Side-chain changes in a nanobody against a bacterial ThiS family protein

The target was a bacterial protein of the ThiS family, whose members are small and have a ubiquitin-like fold. The site covered several strands, a short helical stretch, nearby loops and the C-terminal tail.

Target sequence: MATVHFTSHLQSFVNSAPVEVAATTVGAALNSALDGKEQLRSYVMDEHGRLRRHIMVFIDGKIIDDRVNLSDSLTDTSEVYVMQALSGG

Starting nanobody sequence: ELQLVESGGGLVQAGGSLTVSCAASGFTFSKSVMGWSRQAPGKERELVAAIGIGGNIWYADTVKGRFTISRDNAKNTLYLQMNSLKPEDTAMYYCAKFVLAGGGHTTYWGQGTQVTVSG

Predicted complex (target, then binder):
């Protein structure tokens, strides 16, 4: 199963612990990892399911290619990192 | 020992261009997530650009279309080319290395290079 990590300032949210997911795309992985975590979801995603501009997503150290459809592929060993840009503003 | 040494800062007129560089040593540069942050007096440090292991890039909205991040893995050097500079871009510019491991992230910084945009 792939693992989704929330790092940096995102660790200040309740329920920001890493989540193992069975998803094969980064979009499905984020939806699974954010399930039931509405404050964290709102910070990471907008109401249309788009990734907010201040959020970066990495798969094994590579920044994702598809921020619109979140279609980047995962394997069962993928480490997905969700990170806020360092400034809060 | 990990070292990040920025250079290329200076005084430039508004609308001008400047490239800053970061020489990296003490780690495997080609397998590191790198970026540029800046801090203006009295403001918080702001990440302006990042480049991943595979070469994919992220920019802050405030610099998108004007700044270009790049890396030369053979020379262990990170670059930020800044075009159409504005007085608001005046800041100390820091090279950053991000370590994404252990369920978290750690950031290492250089000493910085000053960019001052006048006019």
């Amino acid at each position: 199963m792939a693992t989704v990590h929330f790092t940096s300032h995102l660790q200040s949210f309740v329920n920001s612990a890493p989540v193992e997911v069975a998803a094969t795309t980064v979009g499905a992985a984020l939806n699974s990892a954010l399930d039931g975590k509405e404050q964290l979801r709102s910070y990471v995603m907008d109401e249309h399911g788009r990734l907010r501009r201040h959020i970066m997503v990495f798969i094994d150290g590579k920044i994702i290619d598809d921020r619109v459809n979140l279609s980047d592929s995962l394997t069962d060993t993928s480490e997905v990192y969700v990170m806020q840009a360092l400034s809060g503003g | 020992e990990l070292q990040l040494v920025e250079s290329g800062g200076g005084l430039v007129q508004a609308g001008g261009s400047l490239t800053v560089s970061c020489a990296a040593s003490g780690f495997t540069f080609s397998k590191s997530v790198m970026g540029w942050s800046r801090q203006a007096p009295g403001k918080e440090r702001e990440l302006v650009a990042a480049i991943g292991i595979g070469g994919n890039i992220w920019y802050a909205d405030t610099v998108k279309g004007r700044f270009t991040i790049s890396r030369d893995n053979a020379k262990n050097t990170l670059y930020l080319q800044m075009n159409s500079l504005k007085p608001e871009d005046t800041a100390m510019y820091y090279c950053a290395k991000f370590v994404l491991a252990g369920g978290g992230h750690t950031t290492y910084w250089g000493q910085g290079t000053q960019v001052t945009v006048s006019g």

Numbering ran sequentially along each chain, without an antibody scheme. Every structure and outcome was computed, and none was confirmed by experiment.

In the starting model, the nanobody's CDR2 loop met target M56, G61, I63, D65 and A85, while CDR3 reached target T7, S8, Q11, F58, Y81 and M83. Each mutant was built on and compared with the baseline, the best design up to that point. Residues below belong to the nanobody unless marked as the target's.

For predicted binding, G104→S + T107→P was harmful. In CDR3, G104 had only grazed target T7, Q11 and Y81, and T107 had no steady partner. The mutant could not be placed reliably on the target. Both changes restrict the backbone, so either may have distorted the loop.

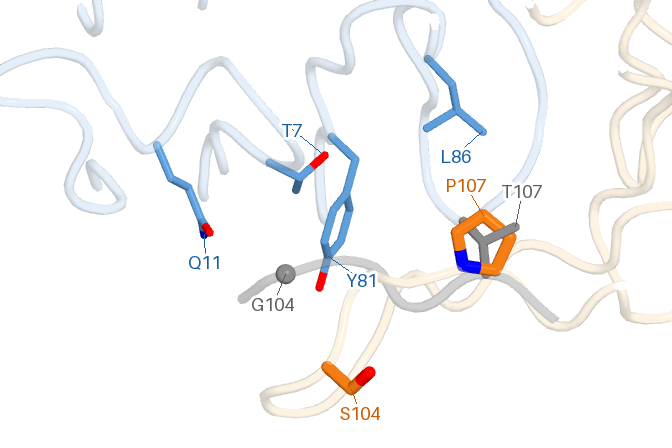
G104→S + T107→P overlaid on the baseline pose, with old side chains gray, new ones orange, and target T7, Q11, Y81 and L86 blue. In every panel, a dashed line is a polar contact in that particular model; the text goes by what most predictions agree on, which may be fewer bonds.

The computed outcome for W58→A + H105→L was a large loss. W58 in CDR2 had rested on target M56 and A85, and H105 in CDR3 on target T7, S8 and M83. No dependable complex emerged. Alanine cannot cover the surface that tryptophan does, which was a plausible cause, although the two changes were not separated.

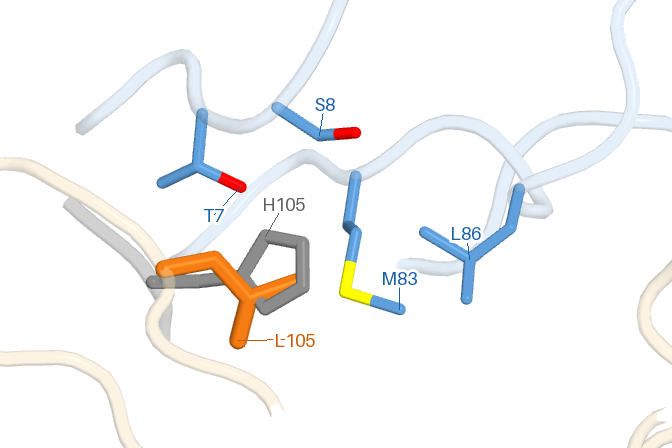
H105→L overlaid on the baseline pose, beside target T7, S8, M83 and L86.

Under I53→L, predicted affinity hardly moved, and isoleucine stayed. Either residue at this CDR2 position lay against target G61 and formed a backbone-to-backbone hydrogen bond with it. Such a bond uses no side-chain atoms, which probably made the swap easy to accommodate.

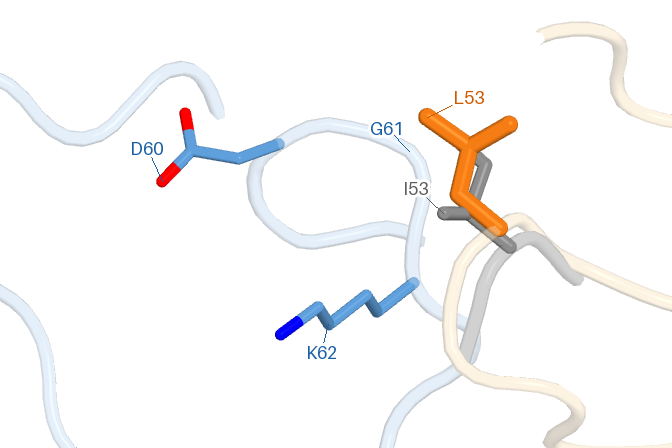
I53→L beside target D60, G61 and K62.

The F98→H mutant was judged far better in modelled binding and became the baseline. Phenylalanine at this CDR3 position had packed against target M83, whereas histidine only brushed it. L47 also lost its contact with target M56, and H105 with target S8. These contacts did not explain the gain, though a smaller ring may have suited the base of the loop.

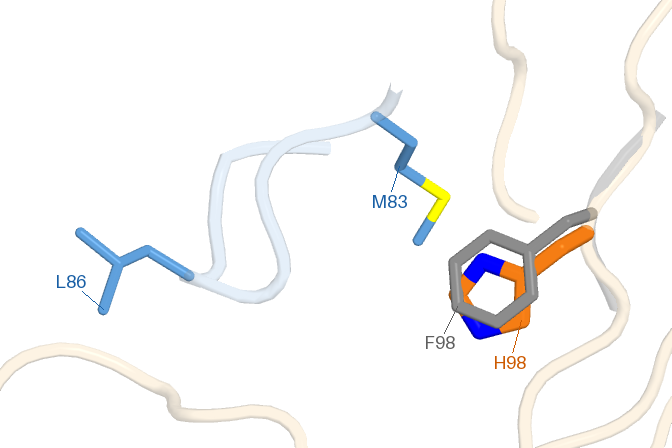
F98→H beside target M83 and L86.

With I57→T + G104→D, predicted binding came out stronger, and both changes were carried forward. Before and after, position 57 in CDR2 only skimmed target I63, as position 104 did target Y81. Elsewhere, framework L47 regained target M56 and formed a backbone hydrogen bond with target A85, and W58 bonded to the backbone of target R53. Meanwhile G103 lost its bond to target Q11, and H105 left target M83. The benefit seemed indirect and could not be assigned to either change.

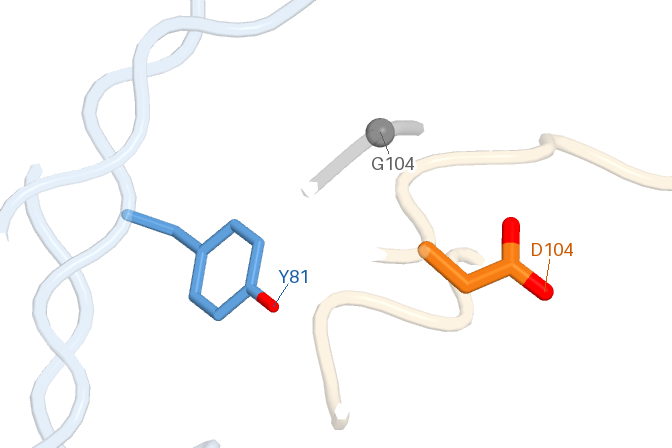
G104→D beside target Y81.

The I53→R + G103→I + D104→I mutant was expected to bind far more weakly than the baseline. I53 had sat on target G61, the G103 backbone had bonded to target Y81, and D104 had lain just beside that tyrosine. The mutant had no convincing placement. Adjacent branched side chains may have strained CDR3, though the new charge in CDR2 could also have mattered.

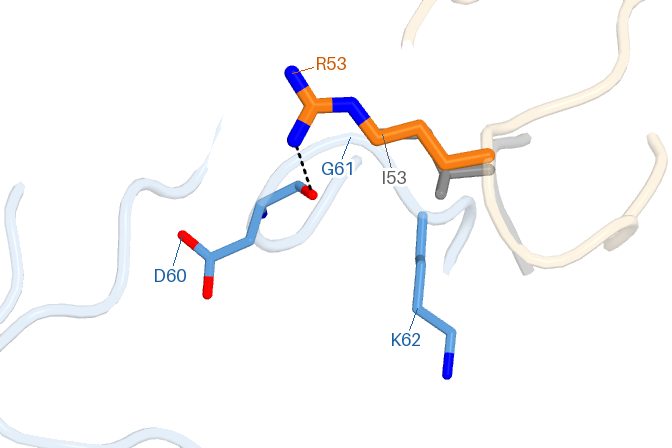
I53→R beside target D60, G61 and K62.

For predicted binding, H105→V was inconsequential, so the baseline stood. Histidine had contacted target T7, S8 and Y81, with hydrogen bonds to the target's S8 backbone and Q11. Valine lay against target T7 and M83, while D104 picked up hydrogen bonds to target S8. Framework backbone bonds to target A85 and S87 disappeared. Gains and losses apparently balanced.

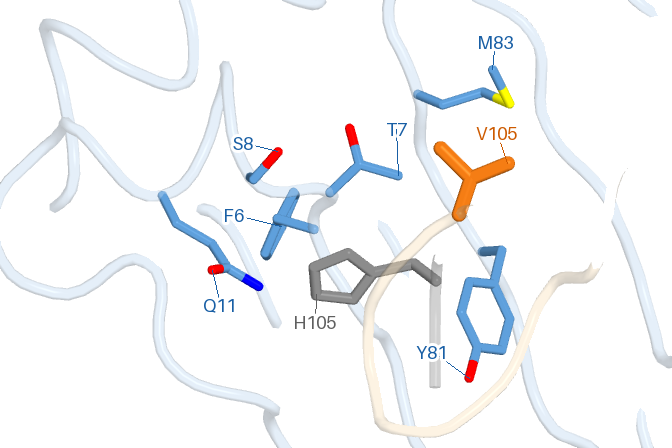
H105→V among target T7, S8, Q11, Y81 and M83.

The computed result of G52→F was a heavy loss. G52 in CDR2 had made slight contact with target G61 and I63, and the mutant found no trustworthy pose. There was probably too little room for a ring so close to the backbone bond made by I53.

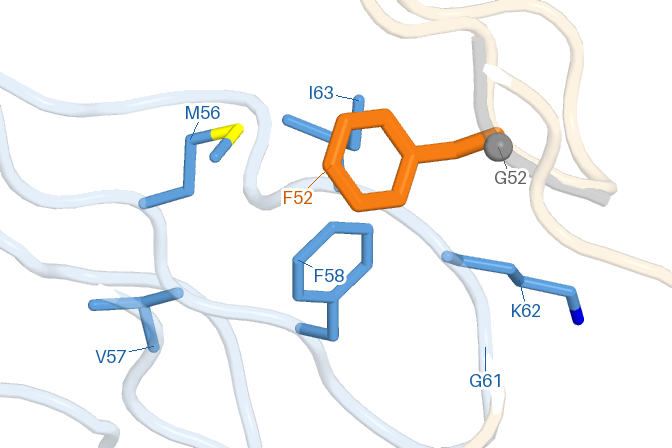
G52→F overlaid on the baseline pose, near target F58, G61, K62 and I63.

Under W58→I + G102→F, modelled affinity fell sharply. W58 had covered target M56 and A85 and bonded to the backbone of target R53, while the G102 backbone in CDR3 had bonded to target Y81. The new contacts were too uncertain to read. Isoleucine lacks tryptophan's breadth and its hydrogen-bond donor, but bulk at position 102 may have contributed too.

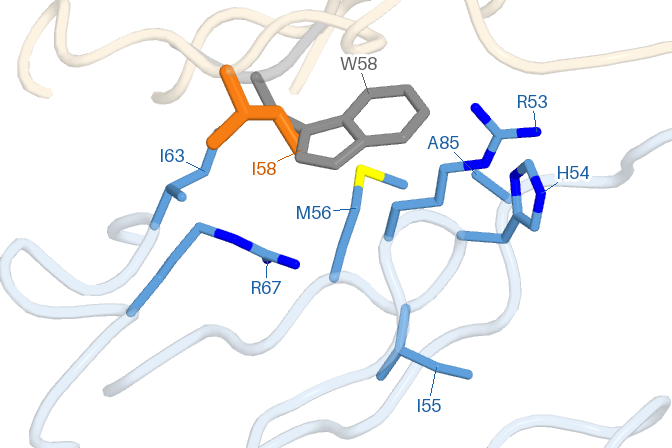
W58→I near target R53, M56, I63 and A85.

The G52→T + G102→I mutant was judged far worse in predicted binding and could not be positioned reliably. One glycine had lain by target G61 and I63, and the other had bonded to target Y81. Branched residues take more space and allow fewer backbone angles, which may have upset either loop.

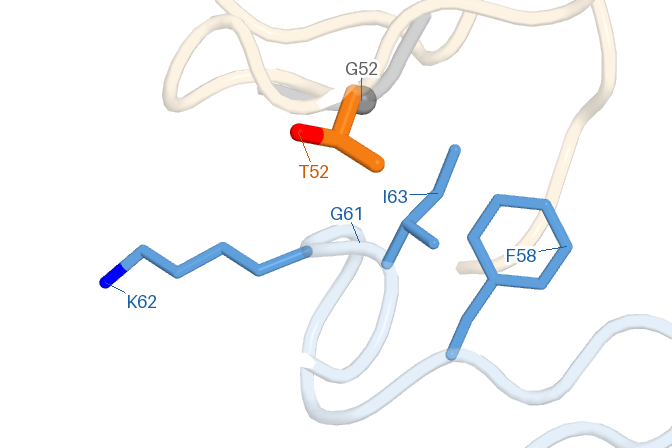
G52→T overlaid on the baseline pose, near target F58, G61, K62 and I63.

With H98→L, computed binding came out about equal, and histidine was retained. In this baseline histidine did pack against target M83, and leucine did likewise. CDR3 gained hydrogen bonds to target S8 and Q11 as the framework lost those to target A85 and S87. Histidine's polarity therefore seemed dispensable, and its advantage over phenylalanine more likely lay in size or shape.

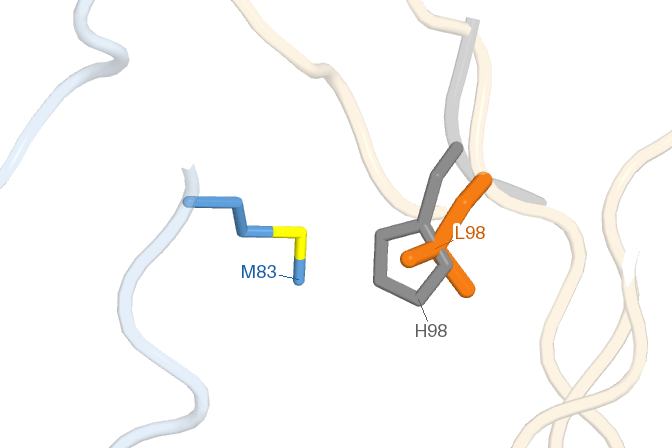
H98→L beside target M83.

The T57→A + L100→R mutant was expected to bind much more weakly. T57 had scarcely reached target I63, but L100 in CDR3 had nestled among target F58, Y81 and M83. No reliable complex was obtained. A charge in that largely nonpolar patch was the likelier culprit, although it was not tested alone.

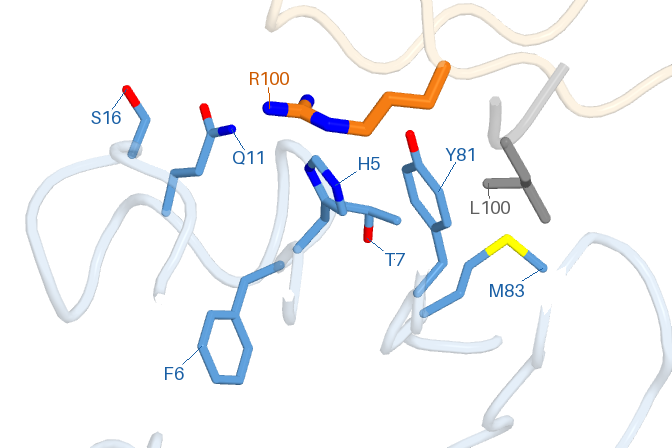
L100→R overlaid on the baseline pose, near target H5, T7, Y81 and M83.

For modelled binding, I51→T + G52→R + G103→Y was very harmful. In CDR2, I51 and G52 had lightly touched target I63, while G103 had bonded through its backbone to target Y81. The mutant's placement was uncertain. Large side chains in place of two glycines may have crowded the interface.

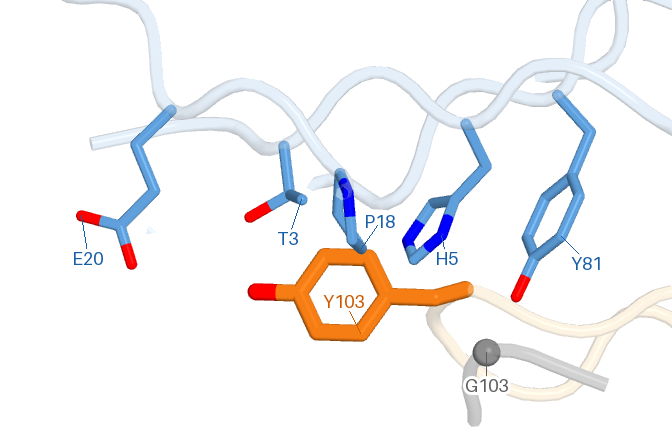
G103→Y overlaid on the baseline pose, near target H5, P18, E20 and Y81.

The predicted outcome for G52→P + A101→R was a large loss. Proline pressed on target F58 and I63, making more contact than glycine had, and position 101 in CDR3 kept its backbone bond to target Y81. However, N56 lost both its packing and its hydrogen bond with target I63, and W58 lost its bond to target R53. Proline may have displaced CDR2, though arginine could have shared the blame.

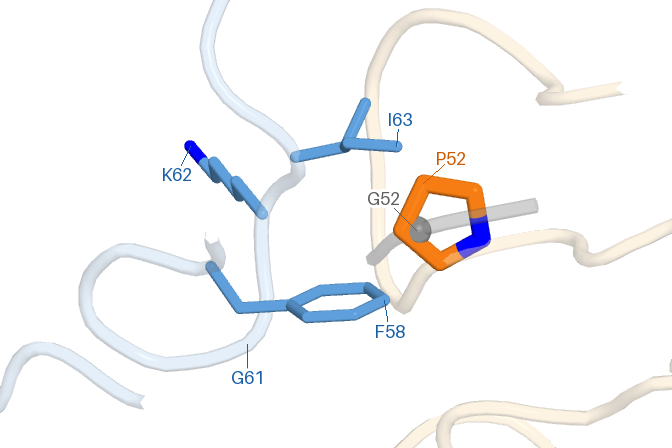
G52→P beside target F58, G61, K62 and I63.

Under W58→A + H98→L + L100→F, computed affinity dropped steeply, leaving no dependable pose. W58 had engaged target R53, M56 and A85, H98 target M83, and L100 target F58, Y81 and M83. Since H98→L alone had been neutral, suspicion fell on the missing tryptophan or the larger residue at position 100.

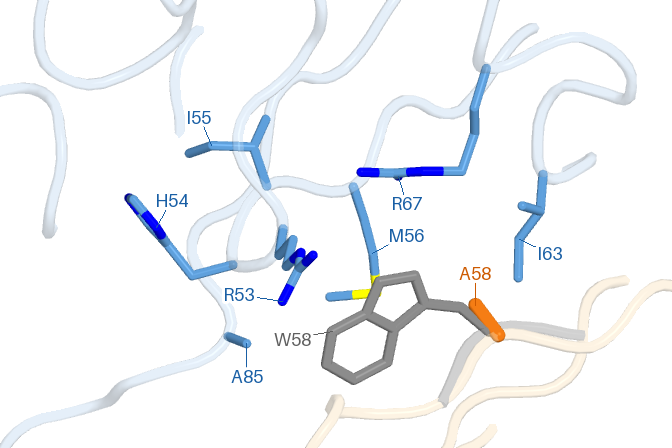
W58→A overlaid on the baseline pose, near target R53, M56, I63 and A85.

The I51→N + H105→V + T107→Y mutant was judged better in predicted binding and became the baseline. Position 51 still only grazed target I63. Valine again traded histidine's hydrogen bonds for packing on target T7 and M83, with D104 bonding to target S8. Tyrosine reached target L86, where threonine had made no steady contact. Nearby, E46 met target S87, and the L47 backbone bond shifted from target A85 to target L86. Because H105→V alone had been neutral, a better hold on the tail was a plausible explanation, but neither of the other changes was isolated.

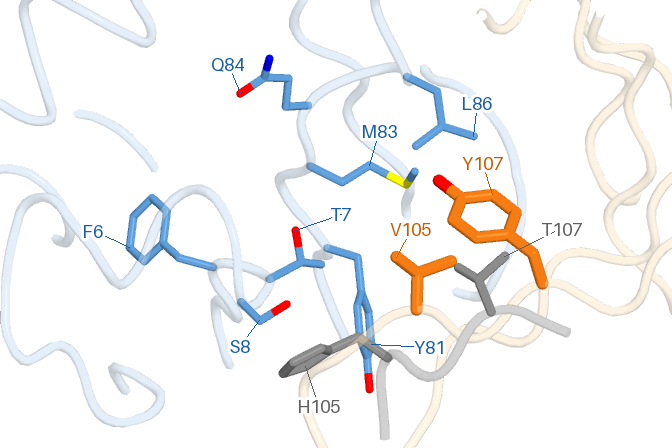
H105→V + T107→Y among target T7, S8, M83 and L86.

With T57→Y + Y107→M, modelled binding came out far weaker. Position 57 remained at the edge of target I63, while methionine gave up tyrosine's contact with target L86 and only brushed target M83. E44, E46 and L47 lost contacts with target G88, S87 and L86, respectively. This suggested that Y107 helped seat the tail, although an effect of Y57 could not be excluded.

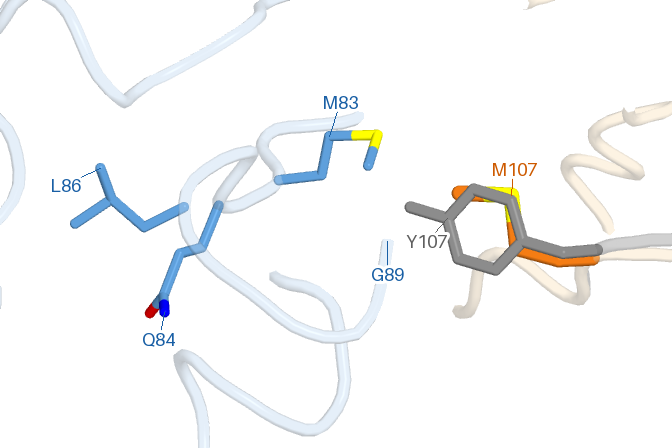
Y107→M near target M83, Q84, L86 and G89.

The best design overall carried I51→N + I57→T + F98→H + G104→D + H105→V + T107→Y. It was predicted to bind far better than the start, and its interface was modelled with confidence.

Final sequence: ELQLVESGGGLVQAGGSLTVSCAASGFTFSKSVMGWSRQAPGKERELVAANGIGGNTWYADTVKGRFTISRDNAKNTLYLQMNSLKPEDTAMYYCAKHVLAGGDVTYYWGQGTQVTVSG

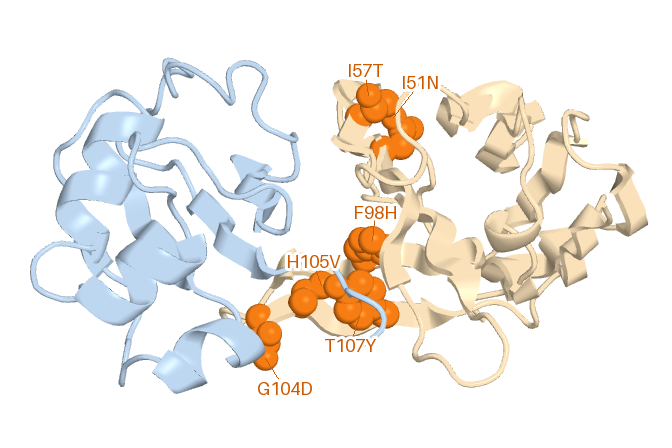
The final complex, with the target pale blue, the nanobody pale orange and side chains that differ from the start as orange spheres.

The predictions favored a hydrophobic centre, with L47 and W58 on target M56 and A85, V33 on target F58, and L100 on target F58 and Y81. Polar contacts surrounded it: the I53 backbone with target G61, N56 with target I63 and D65, D104 with target S8, and a salt bridge from D61 to target R53. They also favored holding the target's tail, with aromatic Y107 and W109 on target L86 and framework residues alongside.

Histidine was preferred to phenylalanine at position 98, and leucine served about as well as histidine. Position 53 accepted isoleucine or leucine, and position 105 histidine or valine. The clearest thing to avoid was bulk at G52. On the evidence of combined changes only, the predictions also argued against shrinking W58, placing arginine or phenylalanine at position 100, enlarging G102 or G103, and giving up the tyrosine at position 107.